Client: The target is the VapC9 PIN-like domain-containing protein from unclassified Candidatus Micrarchaeota.

Target sequence: MCVMRFPMAAEPIEQKKEKRLVLLDTNMFFLPFKFRVDILSEIDRLVEEPYRLGVASQSAGELSHLLKKKGTGRGAHSAAVFLNQLVAEGRVTTIPSVGRVDDWLFRHAKQNQSIVCTNDILLKLRLKRAKLKVIALRQQDHLDYA

Starting minibinder: NPEDQENLNAARGLLMLLRRGPKENLVAHGKKEAKLLKKKYKGKKDKTSKKILKTIKKIEKVIKKLEQ

Predicted structure:
Amino acid sequence: MCVMRFPMAAEPIEQKKEKRLVLLDTNMFFLPFKFRVDILSEIDRLVEEPYRLGVASQSAGELSHLLKKKGTGRGAHSAAVFLNQLVAEGRVTTIPSVGRVDDWLFRHAKQNQSIVCTNDILLKLRLKRAKLKVIALRQQDHLDYA
Amino acid sequence: NPEDQENLNAARGLLMLLRRGPKENLVAHGKKEAKLLKKKYKGKKDKTSKKILKTIKKIEKVIKKLEQ
């Protein structure tokens, strides 16, 4: 195999930077309705660089199913509507996912150096051991880096 | 009593999010929630029920403003 060197063209007006991906565990969408935490405002405060929000497609699907399920709690129904609104207006991107969602979140975050928002204790520990940034609920009233 | 506190928390969260600006799905949901909770708490005089009804009035006001 030859090592071929291609010219690196610097095109300032066409340069595109990948924004930091911030992955939301689905349980984050319950926080406004359980603890009156404005998760969007909190993430905007904590992430001091350009970013975009993402969720696993499996998680979005699971939450959307709650809209059709009879007996779904009021907070869960509101969380599903909230996520659907954010996706519809382009504020949150659904990202194709397979397998166990916590494993997918970990692998995807590691591959992309993503920030993960989650309250899952085990997932937090995995992410921190891998030197990834984690945002979580603190004191039931705000978000902070874990 | 725990259910009433959960309904109050959910209503306050909804109000908070609606105040951030126009959200068509959330507005439709807010109308449905306001109607349902008004019916559930109409005429109840305990402190939590009064807080719920007050929050619902604020939700309705915000929705009217958003639909102008």

Consultant: All structures and binding changes here are computed predictions, not laboratory measurements.

Client: What does N9D+R20L+H29F do to the binder in the first round?

Consultant: It is predicted to bind far worse. Binder R20 gives up a salt bridge with target D38. The new phenylalanine still lies against target H77, S78 and V81, but cannot make the histidine's hydrogen bond to S78. Binder position 9 remains marginal. Either polar loss could matter, though no replacement is isolated. The starting design remains the parent.

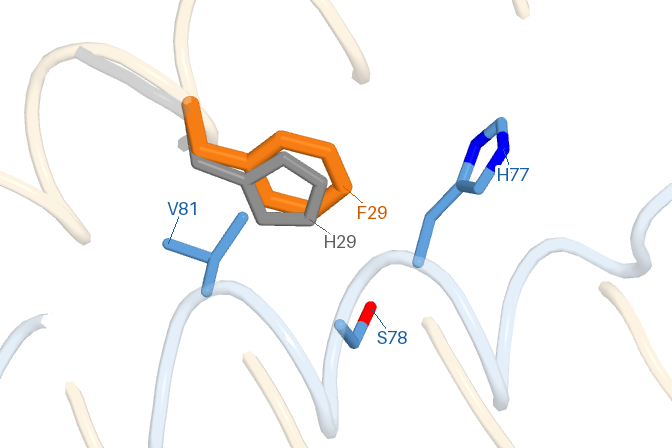
Binder H29F beside target H77, S78 and V81, with the old side chain gray, the new one orange and target residues blue. In every panel, a dashed line is a polar contact in that particular model; the text goes by what most predictions agree on, which may be fewer bonds.

Client: How about L26P, in the binder's second helix?

Consultant: It ranks far worse. The leucine only grazes target V81 and Q85. Proline sits against Q85, but neighbouring binder N25 loses its packing and backbone hydrogen bond there. Proline's constrained backbone probably distorts the start of the helix.

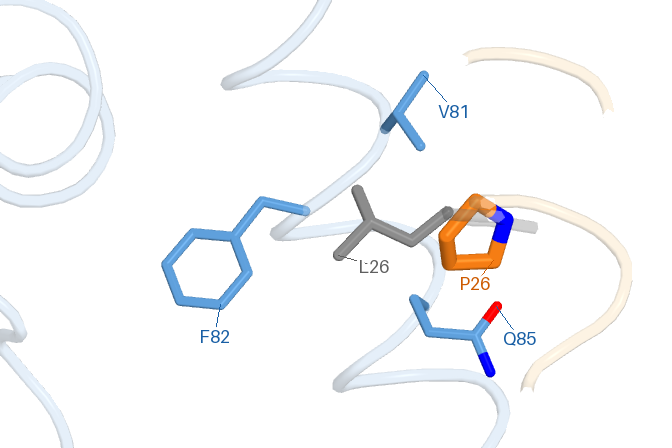
Binder L26P with target V81, F82 and Q85.

Client: And R20S+L36F?

Consultant: That pair is predicted to bind better and becomes the parent. In the second helix, binder F36 rests against target R74, which leucine hardly reached; aromatic rings suit arginine's flat, charged end. Binder L26 also gains contact with target F82, while binder L37 leaves R74. Binder S20 has no stable partner, so the salt bridge to target D38 appears dispensable here. Either replacement could supply the gain.

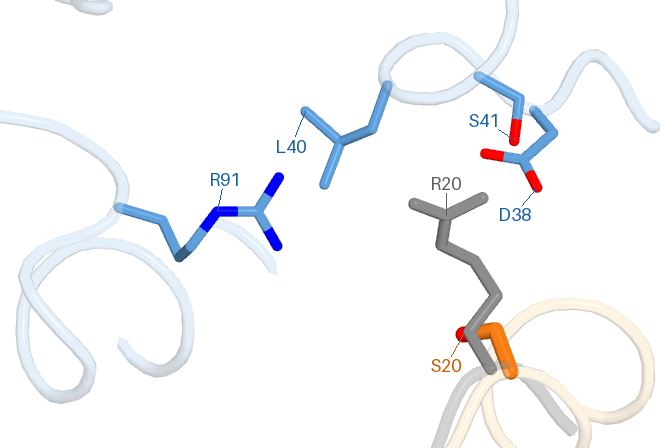
Binder R20S near target D38, L40, S41 and R91.

Client: What comes of N7I+A10L+R12K in the first helix?

Consultant: Predicted binding is far weaker. In the parent, binder N7 skims target R74, binder A10 touches R74 and shares a backbone hydrogen bond with target F33, and binder R12 lies along target R36. The variant cannot be placed reliably, so contacts cannot tell us which change is responsible.

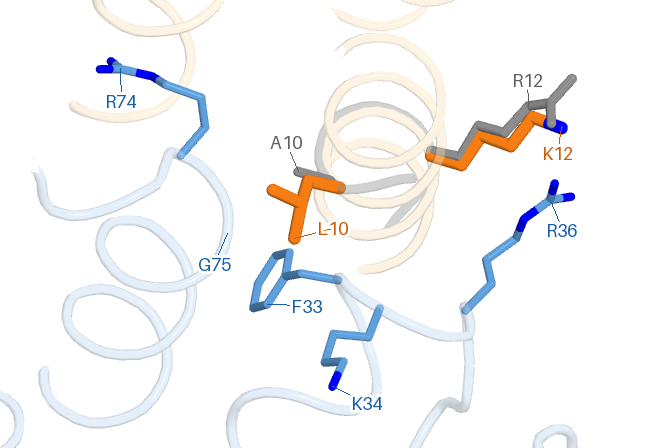
Binder A10L and R12K overlaid on the parent's pose, near target F33, R36 and R74.

Client: What about N7D+E24R+F36M?

Consultant: It ranks about the same, so the parent stays. Binder D7 gains a salt bridge to target R74, but binder M36 mostly loses the ring's contact with that arginine. Binder L37 now touches R74, and binder K40 brings a like charge near it. Position 24 has no lasting contact either way. Gains and losses may cancel.

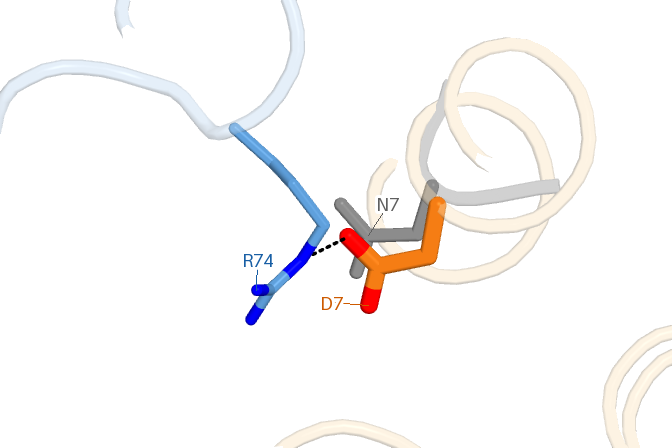
Binder N7D beside target R74.

Client: How does G13I+P22Y+K23Y fare?

Consultant: It underperforms badly in silico, with no dependable placement. In the parent, binder G13 in the first helix lightly touches target P32, F33 and R36, while binder loop residues P22 and K23 make no consistent contact. Isoleucine might crowd the helix away, but this round cannot separate that from the loop changes.

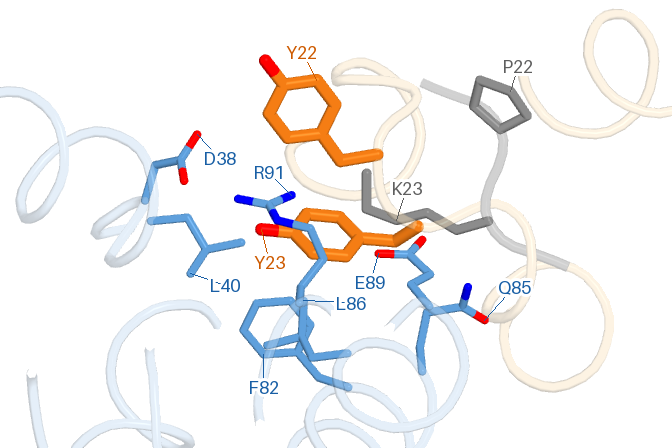
Binder P22Y and K23Y overlaid on the parent's pose, near target D38, F82, E89 and R91.

Client: And G13F by itself?

Consultant: It is predicted to destabilize the complex greatly. The ring reaches target P32, F33, G75, S78 and A79, yet binder A10 loses its backbone bond to F33, and binder M16 and L17 both come off P32. I infer that glycine lets the helix lie close, and that a bulky side chain wedges it away despite making contacts of its own.

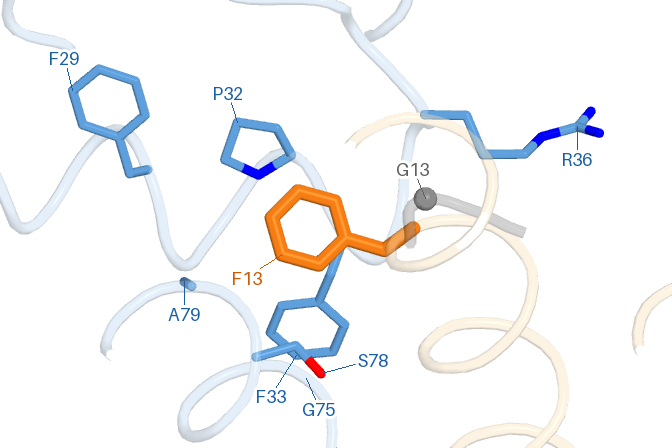
Binder G13F among target P32, F33, G75, S78 and A79.

Client: What happens with N9I+R12E+E33R?

Consultant: It ranks far below the parent. Binder I9 packs along target K34, F35 and R36, and binder E12 turns a like-charge pairing with R36 into a salt bridge. However, binder R33 puts a positive charge by target R74, where glutamate made a salt bridge. The binder shifts, and its A10 loses both the backbone bond and its packing. Those losses seem to outweigh the local gains.

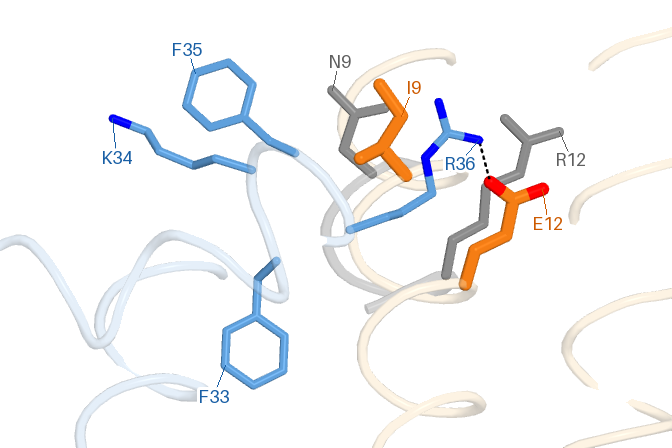
Binder N9I and R12E beside target F33, K34, F35 and R36.

Client: Where does N25Y+F36Q land?

Consultant: It is predicted to bind worse. Early in the second helix, binder Y25 keeps the backbone bond to target Q85 and adds contact with target N84 and A88. Binder Q36 exchanges ring packing against target R74 for a hydrogen bond. That may be a poor trade, but the contacts do not clearly explain the decline.

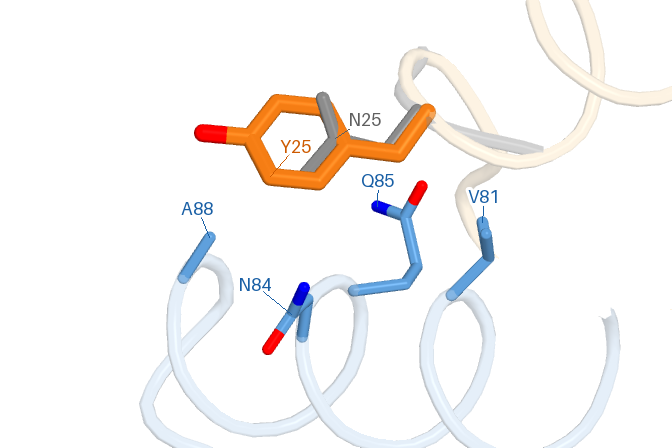
Binder N25Y with target V81, N84, Q85 and A88.

Client: What does E33D do?

Consultant: Predicted binding is much weaker, and no reliable arrangement emerges. Binder E33, in the second helix, forms the salt bridge with target R74. Aspartate keeps the charge but is one carbon shorter, so reach probably matters. Its lower tendency to form helices may contribute too.

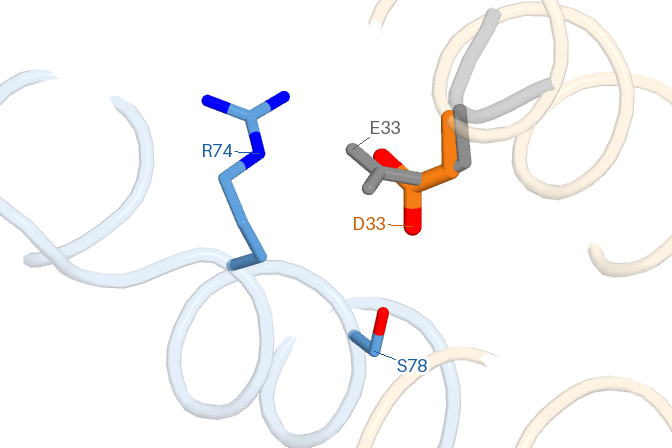
Binder E33D overlaid on the parent's pose, with target R74 and S78.

Client: And L17M+E33Y?

Consultant: It also ranks far worse. Binder M17 retains leucine's partners, target P32, F33 and F82. Binder Y33 lies against target R74 without a salt bridge, and binder A10 loses contact with R74. The missing charge is a plausible cause, although flexible methionine may also fit less well.

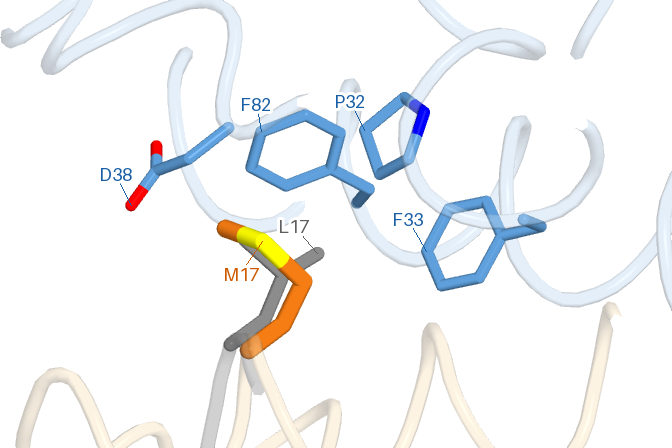
Binder L17M with target P32, F33, D38 and F82.

Client: How does L17F do alone?

Consultant: It underperforms by a wide margin in silico. From the first helix, the ring meets the same hydrophobic patch plus target D38, and binder N9 gains a hydrogen bond to the backbone of target K34. But binder A10 separates from target R74, and binder L26 from target F82. The larger side chain appears to disturb how both helices sit.

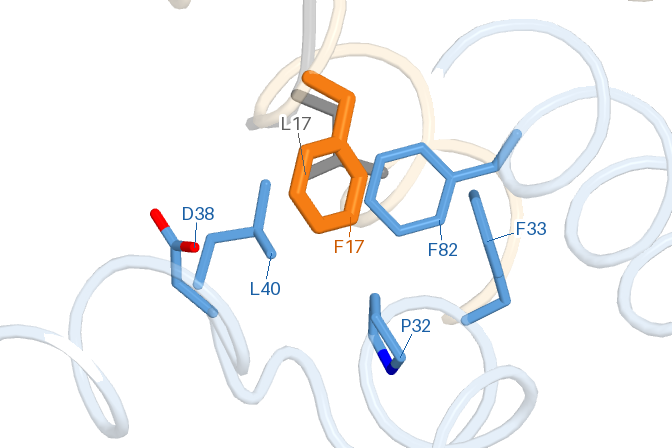
Binder L17F with target P32, F33, D38, L40 and F82.

Client: What about L17A+H29F?

Consultant: It is predicted to bind far worse, and its position on the target is uncertain. Alanine probably cannot cover target P32, F33 and F82 as leucine does, and phenylalanine cannot reproduce binder H29's hydrogen bond to target S78. Their separate costs are unknown.

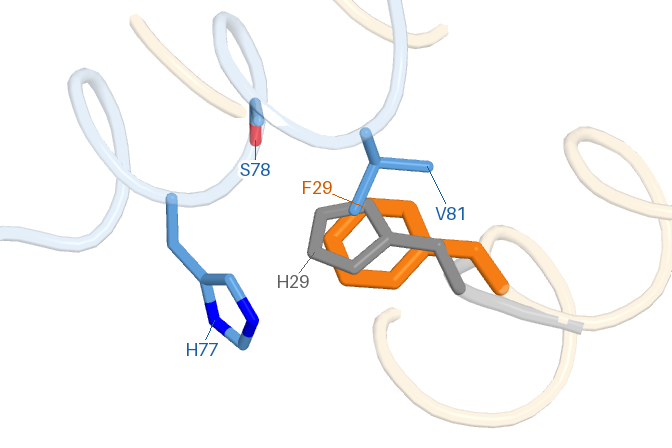
Binder H29F beside target H77, S78 and V81.

Client: What is the result for N25F?

Consultant: It is predicted to stabilize the complex and is carried forward. Binder F25 gives up the backbone bond to target Q85 but settles against target F82, Q85, L86 and E89. Binder N7 and E33 gain packing with target R74, and binder S20 a hydrogen bond to target D38. Covering the hydrophobic F82 and L86 probably helps. The earlier tyrosine lay toward target N84 and A88 instead, perhaps because its hydroxyl is costly to bury.

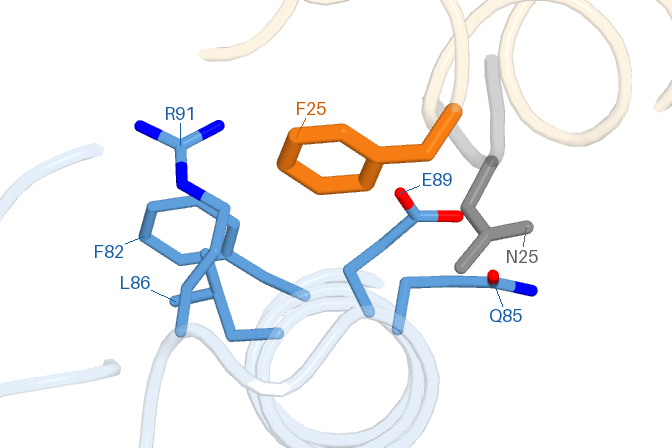
Binder N25F, with the old binder overlaid on the new pose, near target F82, Q85, L86 and E89.

Client: How does P22S+K23Y+A28P compare with that parent?

Consultant: It outperforms it in silico and takes its place. In the loop, binder S22 makes a backbone hydrogen bond to target R91, which proline only brushed. Binder Y23 removes lysine's like charge near R91, nestles against target D38, L40, F82 and R91, and hydrogen bonds to D38 as binder S20 lets go. Binder L17 also reaches D38, while binder P28 has no stable contact. The loop is the likely source of the gain, though no replacement is isolated. K23Y also accompanied G13I earlier, so tyrosine alone is unlikely to explain that decline.

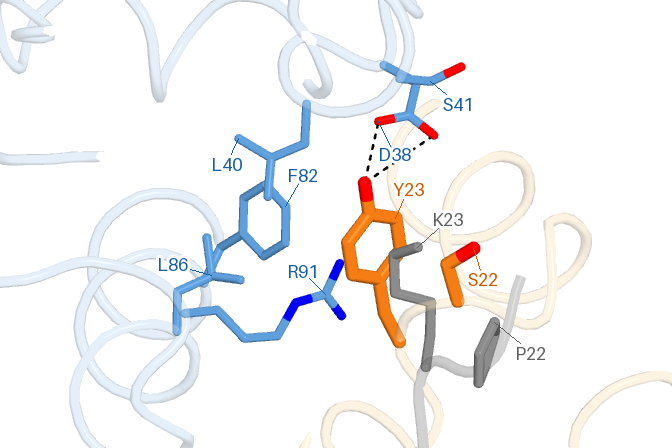
Binder P22S and K23Y with target D38, L40, F82 and R91.

Client: What follows from N7K+G13S+L17A?

Consultant: Predicted binding is far weaker, with no trustworthy structure of the complex. Lysine would bring positive charge toward target R74, serine adds a side chain near target P32 and F33, and alanine trims the leucine covering those two residues. Any of these could hurt.

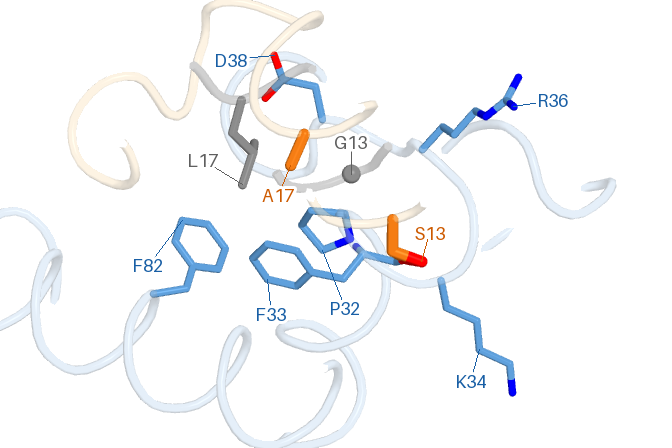
Binder G13S and L17A near target P32, F33, R36, D38 and F82.

Client: And N7D+G13I+F25N?

Consultant: It ranks far worse and cannot be placed with confidence. F25N removes the ring that covers target F82 and L86, undoing an earlier gain, while G13I probably crowds target P32 and F33. N7D, beside target R74, is less suspect because it appeared in a neutral round.

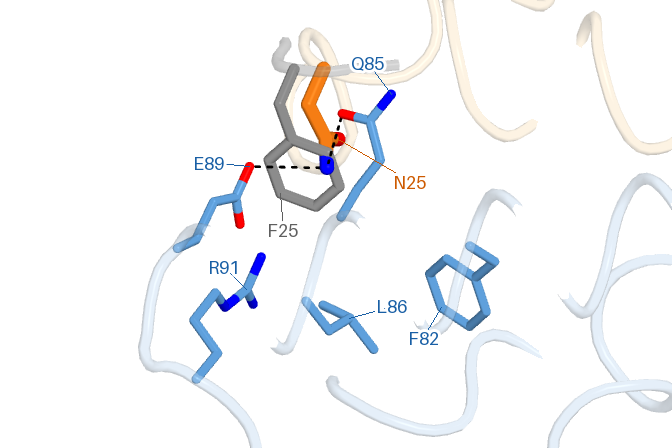
Binder F25N with target F82, Q85, L86 and E89.

Client: What does N7D+A10Q give?

Consultant: Predicted binding is essentially unchanged, and the parent is kept. Binder Q10 preserves the backbone bond to target F33, lies against target F33, R74 and G75, and hydrogen bonds to target S78. Binder D7 only grazes R74, where asparagine packed. Position 10 can evidently hold a longer side chain, but the added contacts bring no net gain in this pair.

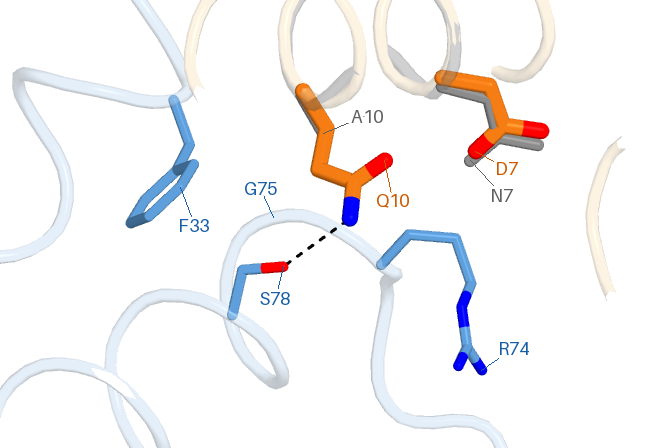
Binder N7D and A10Q with target F33, R74, G75 and S78.

Client: Which design is best overall?

Consultant: The one carrying R20S+P22S+K23Y+N25F+A28P+L36F. It is predicted to bind far better than the start, with a confidently modelled interface.

Final sequence: NPEDQENLNAARGLLMLLRSGSYEFLVPHGKKEAKFLKKKYKGKKDKTSKKILKTIKKIEKVIKKLEQ

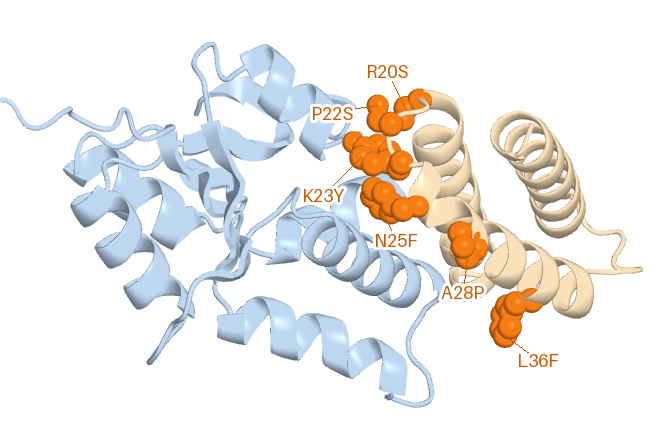
The final complex, with the target pale blue, the binder pale orange and side chains that differ from the start as orange spheres.

Client: So what does this target want from a binder?

Consultant: The predictions favor a first helix lying close against target P32 and F33. On the binder, that means glycine at 13, leucine at 17, M16 packing alongside and an intact backbone hydrogen bond from position 10, where alanine or glutamine fits.

They also favor aromatic side chains around target F82: binder F25 toward target L86, and binder Y23 toward target L40, with a hydrogen bond to target D38. Binder S22 adds a backbone bond to target R91. Along the second helix, the preferred arrangement has binder H29 bonding to target S78, and binder E33 supplying both charge and reach for target R74, with binder F36 beside that arginine. Single replacements support the choices at binder positions 13, 17, 25 and 33; the others rest on combined changes or contacts alone.

The predictions argue against bulk at binder position 13, resizing L17, proline at 26, and shortening E33 or removing its negative charge. Extra contacts count for little when they displace the ones that seat the helices.